# Tuning a minibinder against ribosomal protein eL22-like

Our target was ribosomal protein eL22-like, from jawed vertebrates: MAPKKDKKPKKSTWKFNLDLTHAVEDGIFDSGNFEQFLREKVKVNGKTGNLGNVVHIERFKNKIIVVSEKQFSKRYLKYLTKKYLKKNNLRDWLRVVASDKETYELRYFQISQDEDESESED

We started from this minibinder: GLSEVEREVKRLIEIYDKLPGKRKEVGREFLRVSKGFLKKYPKRKMRKLFRRFIKAFEEGDEKQALKIMRLFLILLKKFKRVVEKRERERNQ

Predicted starting complex, target first:
Amino acid sequence: MAPKKDKKPKKSTWKFNLDLTHAVEDGIFDSGNFEQFLREKVKVNGKTGNLGNVVHIERFKNKIIVVSEKQFSKRYLKYLTKKYLKKNNLRDWLRVVASDKETYELRYFQISQDEDESESED
Amino acid sequence: GLSEVEREVKRLIEIYDKLPGKRKEVGREFLRVSKGFLKKYPKRKMRKLFRRFIKAFEEGDEKQALKIMRLFLILLKKFKRVVEKRERERNQ
């Protein structure tokens, strides 16, 4: 049986960053609480709370750095971040945006004068 | 104008954060200031944020209320910058 594609296992490290700078400096985002949330929610071998030496999470200068020795998708990090934002009632005003291949950042929703509610009775 | 609203909201946030005994008074004042803002500038997302403040304030969730006040200030500053740019362009 021949492989259809090159599927041999490769040892690799997955590294992703979350830039929380603006939200933390503005006092509406708790990076320490978020770091702890990630430590508790990231699953390794189907289990939460068991990072061991497989997933390393650290906080540096309002950024979260996630390094994994097992497959860890950028989408999974985005999913967890959105879940945190929803839990903390920030989802409507903060977006998780890719700033480069390995980095997400939090951006504020832009309010413009064209977003008026139609005819407020007040 | 908007500079006065910004200064007032900033002052209210500082008092709310530092003086727990005044939080009910400051919260009521924030409601008055933000309602006045929304009467002149009925922005959808700002009104949603205002409603969330009311809920947090009524429930006594002081941490959430402070977070909402700070978010209101951030969005207000961005909006003020847009309004001021429009007024400079109109006055040429």

Every structure and outcome here came from computation, and none was measured in an experiment.

## Helix 4, helix 3 and the loop before it

The first mutant changed arginine 86 to lysine, in binder helix 4, and came out level in the prediction. Arg86 had only grazed target Gln113, and lysine made no lasting contact, so there was probably little to lose. The starting design remained our baseline, the best design so far.

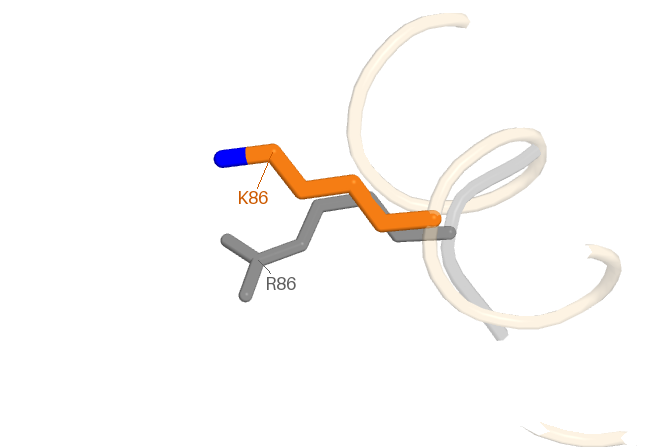
Arginine 86 to lysine, with the old binder laid onto the new pose, the old side chain gray, the new one orange and no target residue (otherwise blue) close enough to draw. Only one of the repeated predictions is pictured each time, with dashes for its possible hydrogen bonds; the text goes by what most predictions agree on, which may be fewer bonds.

Proline 42 to threonine, in the binder loop before helix 3, was predicted to bind worse. Pro42 had made a backbone hydrogen bond with target Glu117, whereas the mutant could not be placed reliably on the target.

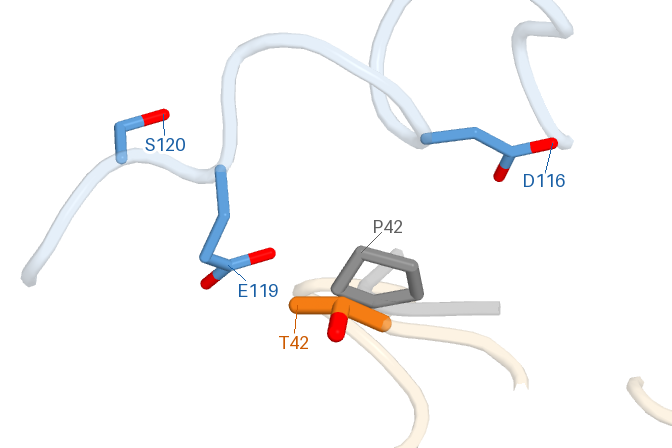
Proline 42 to threonine, near target Asp116, Glu119 and Ser120.

In helix 3, arginine 44 to proline together with leucine 49 to alanine was predicted to be harmless. Arg44 had rested against target Glu117 and formed a backbone hydrogen bond with Glu115, which proline merely brushed. But Ala49 still met target Trp93, and binder Lys45 now joined it, perhaps compensating. Neither replacement was kept.

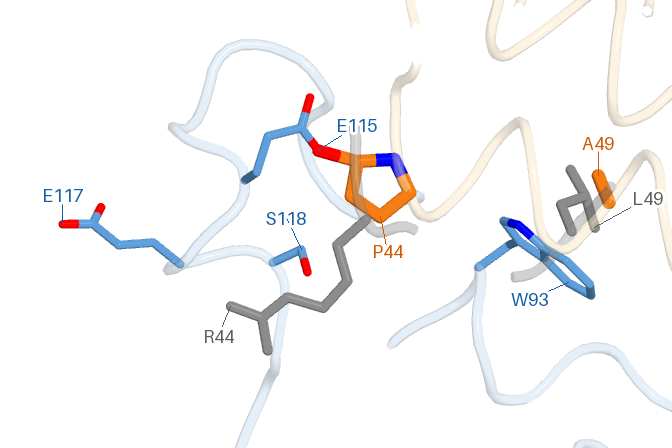
Arginine 44 to proline and leucine 49 to alanine, with target Trp93, Glu115 and Glu117.

Leucine 49 to phenylalanine, paired with leucine 71 to arginine in helix 4, came out far behind in the prediction. Both leucines had touched target Trp93, with Leu71 also reaching target Tyr108, and the mutant had no dependable pose. Burying a charge among aromatic rings may have been costly, although either replacement could have been responsible.

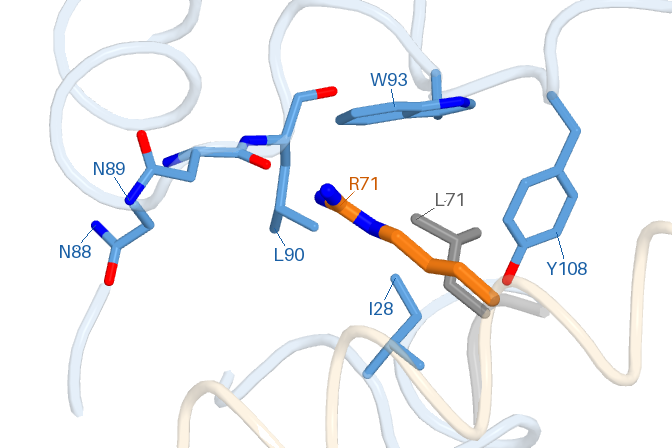
Leucine 71 to arginine, laid onto the earlier design's pose, with target Ile28, Trp93 and Tyr108.

With arginine 47 to asparagine and isoleucine 74 to phenylalanine, the modelled interaction got much weaker. In helix 3, Arg47 had formed a salt bridge with target Glu117; in helix 4, Ile74 had fitted against target Asp26, Ile28 and Tyr108. The new pose was uncertain, and we could not separate the lost charge from the added bulk.

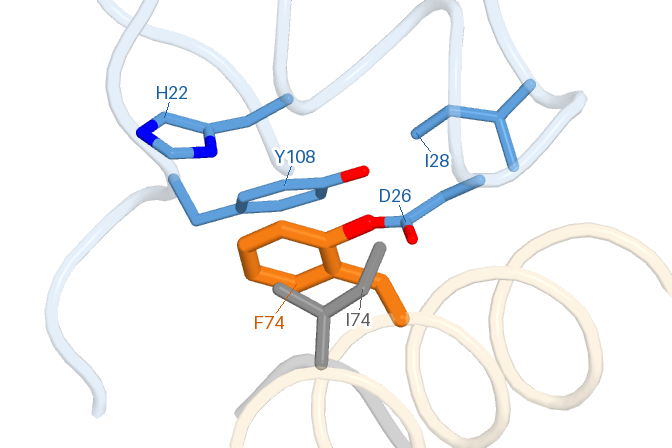
Isoleucine 74 to phenylalanine, among target His22, Asp26, Ile28 and Tyr108.

Back in the loop, proline 42 to alanine was predicted to be harmful. The backbone bond to target Glu117 disappeared, and the binder's neighbouring Lys43 lost both its contact with target Ile111 and its salt bridge to Asp116. Since threonine had also fallen behind, proline's rigid ring may have been holding this loop in shape.

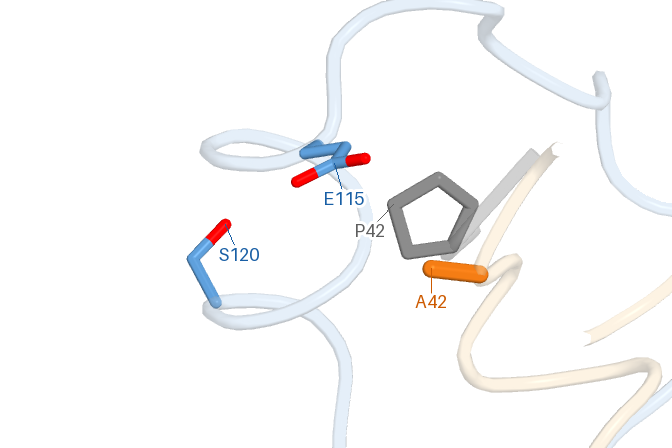
Proline 42 to alanine, with target Glu115 and Ser120.

Arginine 44 to leucine gave a mutant predicted to bind more weakly. With no trustworthy pose, we could not follow the old contacts to target Glu115 and Glu117. Lost charge alone seemed a poor explanation, since proline had been tolerated here in a double mutant.

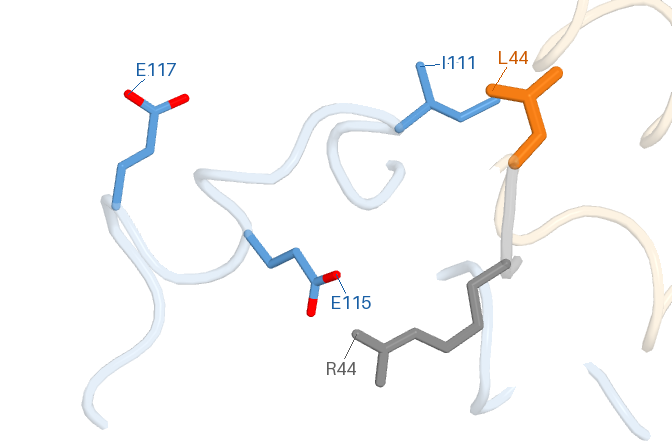
Arginine 44 to leucine, with target Ile111, Glu115 and Glu117.

## Around target Tyr108, Ile28 and Trp93

Changing lysine 78 to isoleucine in helix 4 left the prediction about where it was. Isoleucine kept the contact with target Tyr108 and added Gln110, while binder Lys43 lost its salt bridge to target Asp116. Gain and loss may have cancelled, and the starting design was still the baseline.

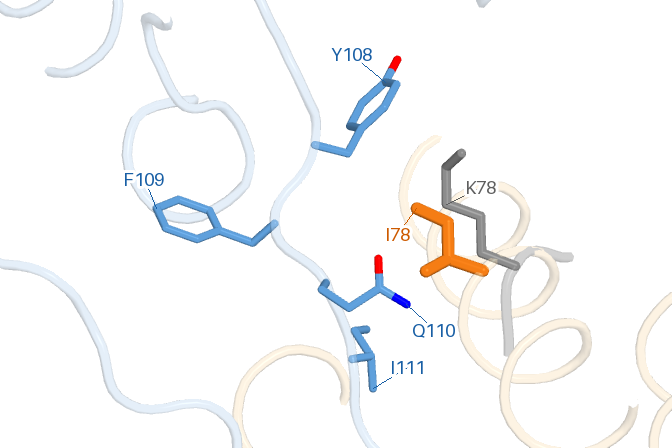
Lysine 78 to isoleucine, beside target Tyr108, Phe109, Gln110 and Ile111.

Lysine 67 to isoleucine, in the same helix, came out ahead in the prediction. Both side chains lay against target Ile28, so the likely difference was chemistry: a branched hydrocarbon suits a nonpolar partner better than a flexible, charged chain does. This mutant became the baseline.

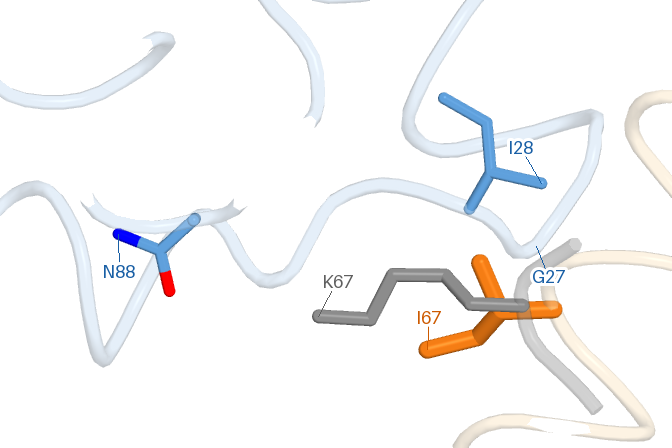
Lysine 67 to isoleucine, with target Gly27, Ile28 and Asn88.

Arginine 52 to methionine, in helix 3, made little predicted difference and was set aside. Methionine gave up a salt bridge to target Asp92 and a hydrogen bond to the backbone of target Asn89, but stayed against Trp93. Covering that ring was apparently enough at this position.

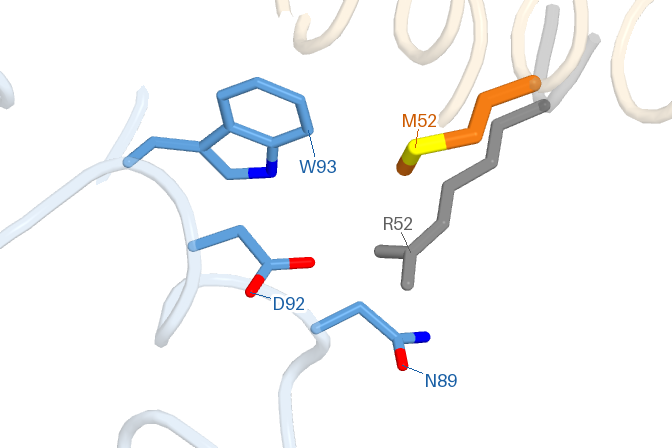
Arginine 52 to methionine, with target Asn89, Asp92 and Trp93.

Leucine 75 to phenylalanine, in helix 4, was predicted to bind far more tightly. In the baseline, leucine had reached only target Ile111. Phenylalanine kept that contact and added target Trp93, Tyr108 and Phe109. Its broad, flat ring plausibly filled a hydrophobic space among these aromatic residues that leucine had left partly empty. Phe75 joined Ile67 in the baseline.

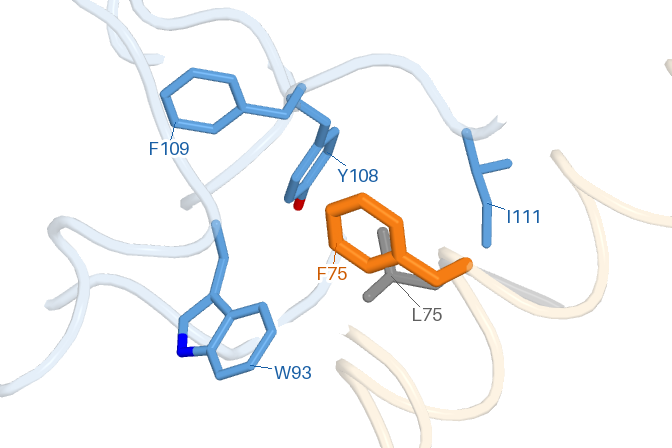
Leucine 75 to phenylalanine, among target Trp93, Tyr108, Phe109 and Ile111.

One helical turn away, lysine 78 to methionine was predicted to be neutral and was not kept. Methionine added target Ile111 to the existing Tyr108 contact, but binder Phe75 lost touch with target Phe109, possibly offsetting the gain.

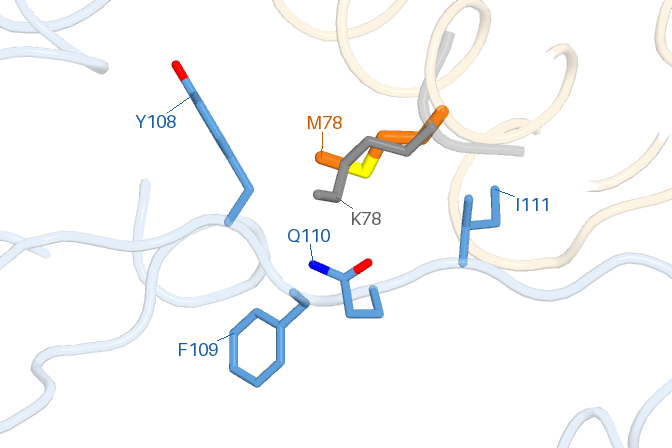
Lysine 78 to methionine, with target Tyr108, Phe109 and Ile111.

## The binder's loop and the flanks of its helices

Lysine 43 to asparagine in the loop, combined with arginine 52 to methionine, was predicted to bind better. Asn43 stayed against target Ile111 and added a hydrogen bond to the backbone of target Ser112, while Met52 again kept only target Trp93. Elsewhere, binder Lys63 gained a salt bridge to target Asp30, and binder Lys45 left target Phe109. Methionine alone had been neutral, which pointed toward asparagine, but that comparison had used an earlier baseline. Both replacements were carried forward.

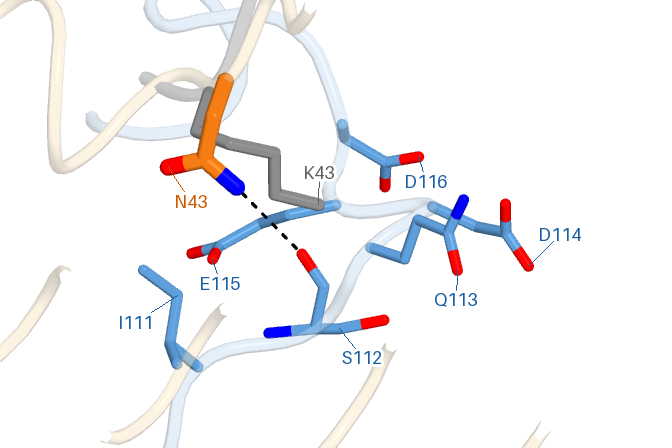
Lysine 43 to asparagine, alongside target Ile111 through Asp116.

When isoleucine 67 to tyrosine came with lysine 78 to leucine, the modelled interaction got far weaker. Tyr67 reached target Leu90 as well as Ile28, but Leu78 only skimmed target Tyr108, Phe109 and Ile111. Binder Lys63 lost target Asp30 and binder Phe75 lost target Phe109, although binder Arg86 gained a hydrogen bond to target Gln113. The pair may have unsettled helix 4, but neither replacement was tried alone.

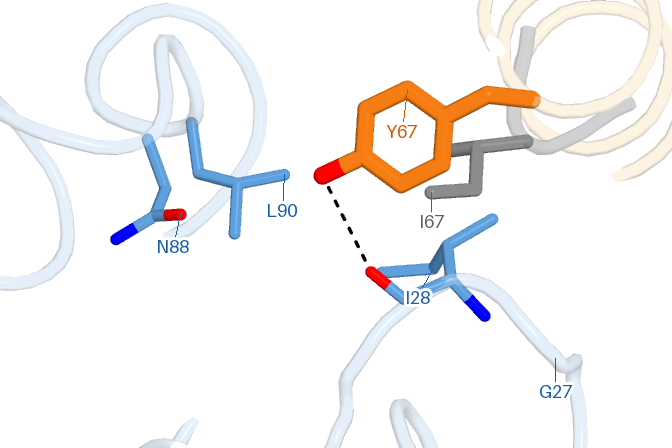
Isoleucine 67 to tyrosine, with target Gly27, Ile28, Asn88 and Leu90.

Isoleucine 74 to valine ran about even with the baseline in the prediction and was not adopted. Though smaller, valine still met target Asp26 and Tyr108, while binder Phe75 slipped off target Phe109. A compact, branched side chain seemed sufficient here.

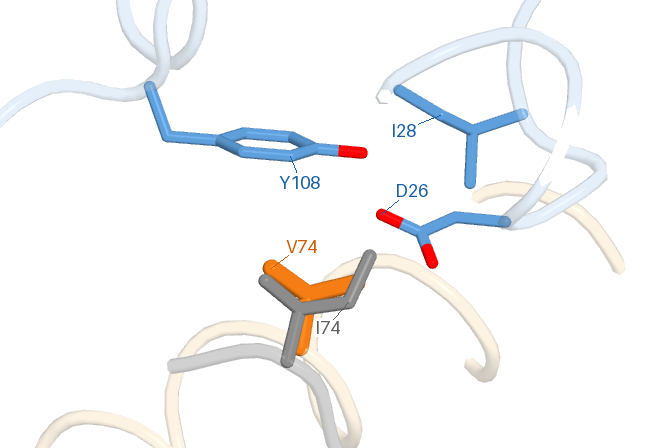
Isoleucine 74 to valine, with target Asp26, Ile28 and Tyr108.

Arginine 51 to glutamate reversed a charge in helix 3 and was predicted to be harmless. Neither side chain held a lasting contact with the target, which probably explained the tolerance. Binder Lys63 lost its bridge to target Asp30, and binder Arg86 traded a bridge to target Asp114 for a hydrogen bond to Gln113. The baseline stayed as it was.

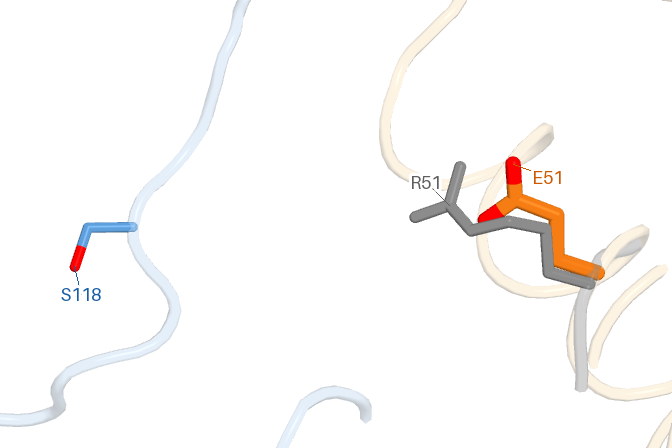
Arginine 51 to glutamate, near target Ser118.

Lysine 78 to methionine, now made on the baseline carrying Asn43 and Met52, came out level in the prediction. As before, methionine touched target Tyr108 and Ile111 while binder Phe75 lost target Phe109, and lysine was retained.

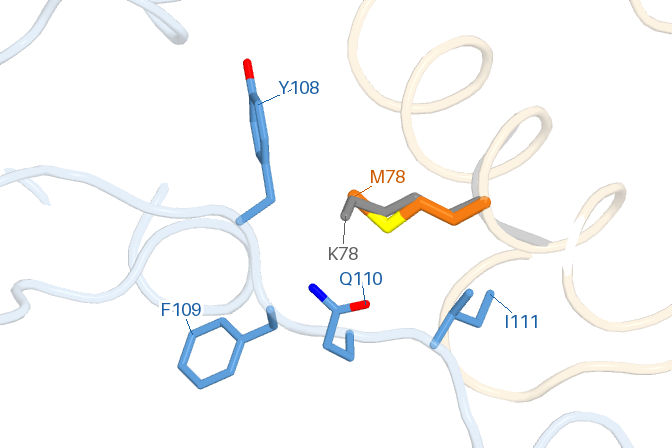
Lysine 78 to methionine, beside target Tyr108, Phe109, Gln110 and Ile111.

## The interface as a whole

The best design combined lysine 43 to asparagine, arginine 52 to methionine, lysine 67 to isoleucine and leucine 75 to phenylalanine. It was predicted to bind far better than the start, with a confidently modelled interface.

Its sequence was: GLSEVEREVKRLIEIYDKLPGKRKEVGREFLRVSKGFLKKYPNRKMRKLFRMFIKAFEEGDEKQALIIMRLFLIFLKKFKRVVEKRERERNQ

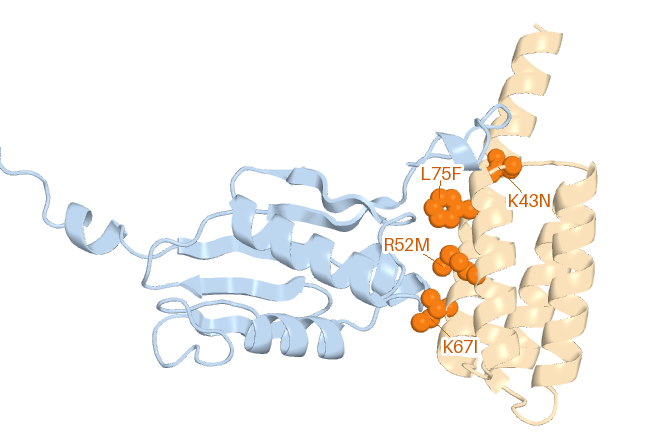
The whole final complex, with the target pale blue, the binder pale orange and the side chains that differ from the start as orange spheres.

So what did this target want? Above all, the predictions favored well-fitted hydrophobic side chains: phenylalanine at binder position 75, among target Trp93, Tyr108, Phe109 and Ile111, and isoleucine at 67, against target Ile28. The binder's Leu49, Met52 and Leu71 covered target Trp93, and either isoleucine or valine suited position 74. In the binder's loop, they favored proline at 42 and, alongside Met52, a hydrogen-bonding asparagine at 43.

Hydrophobicity did not pay everywhere: isoleucine or methionine at binder position 78 brought no predicted gain, and leucine at 44 was predicted to be harmful. The binder's arginines at 51, 52 and 86 were replaceable. The predictions argued against replacing Pro42, and against three pairings whose members were never separated: Phe49 with Arg71, Asn47 with Phe74, and Tyr67 with Leu78.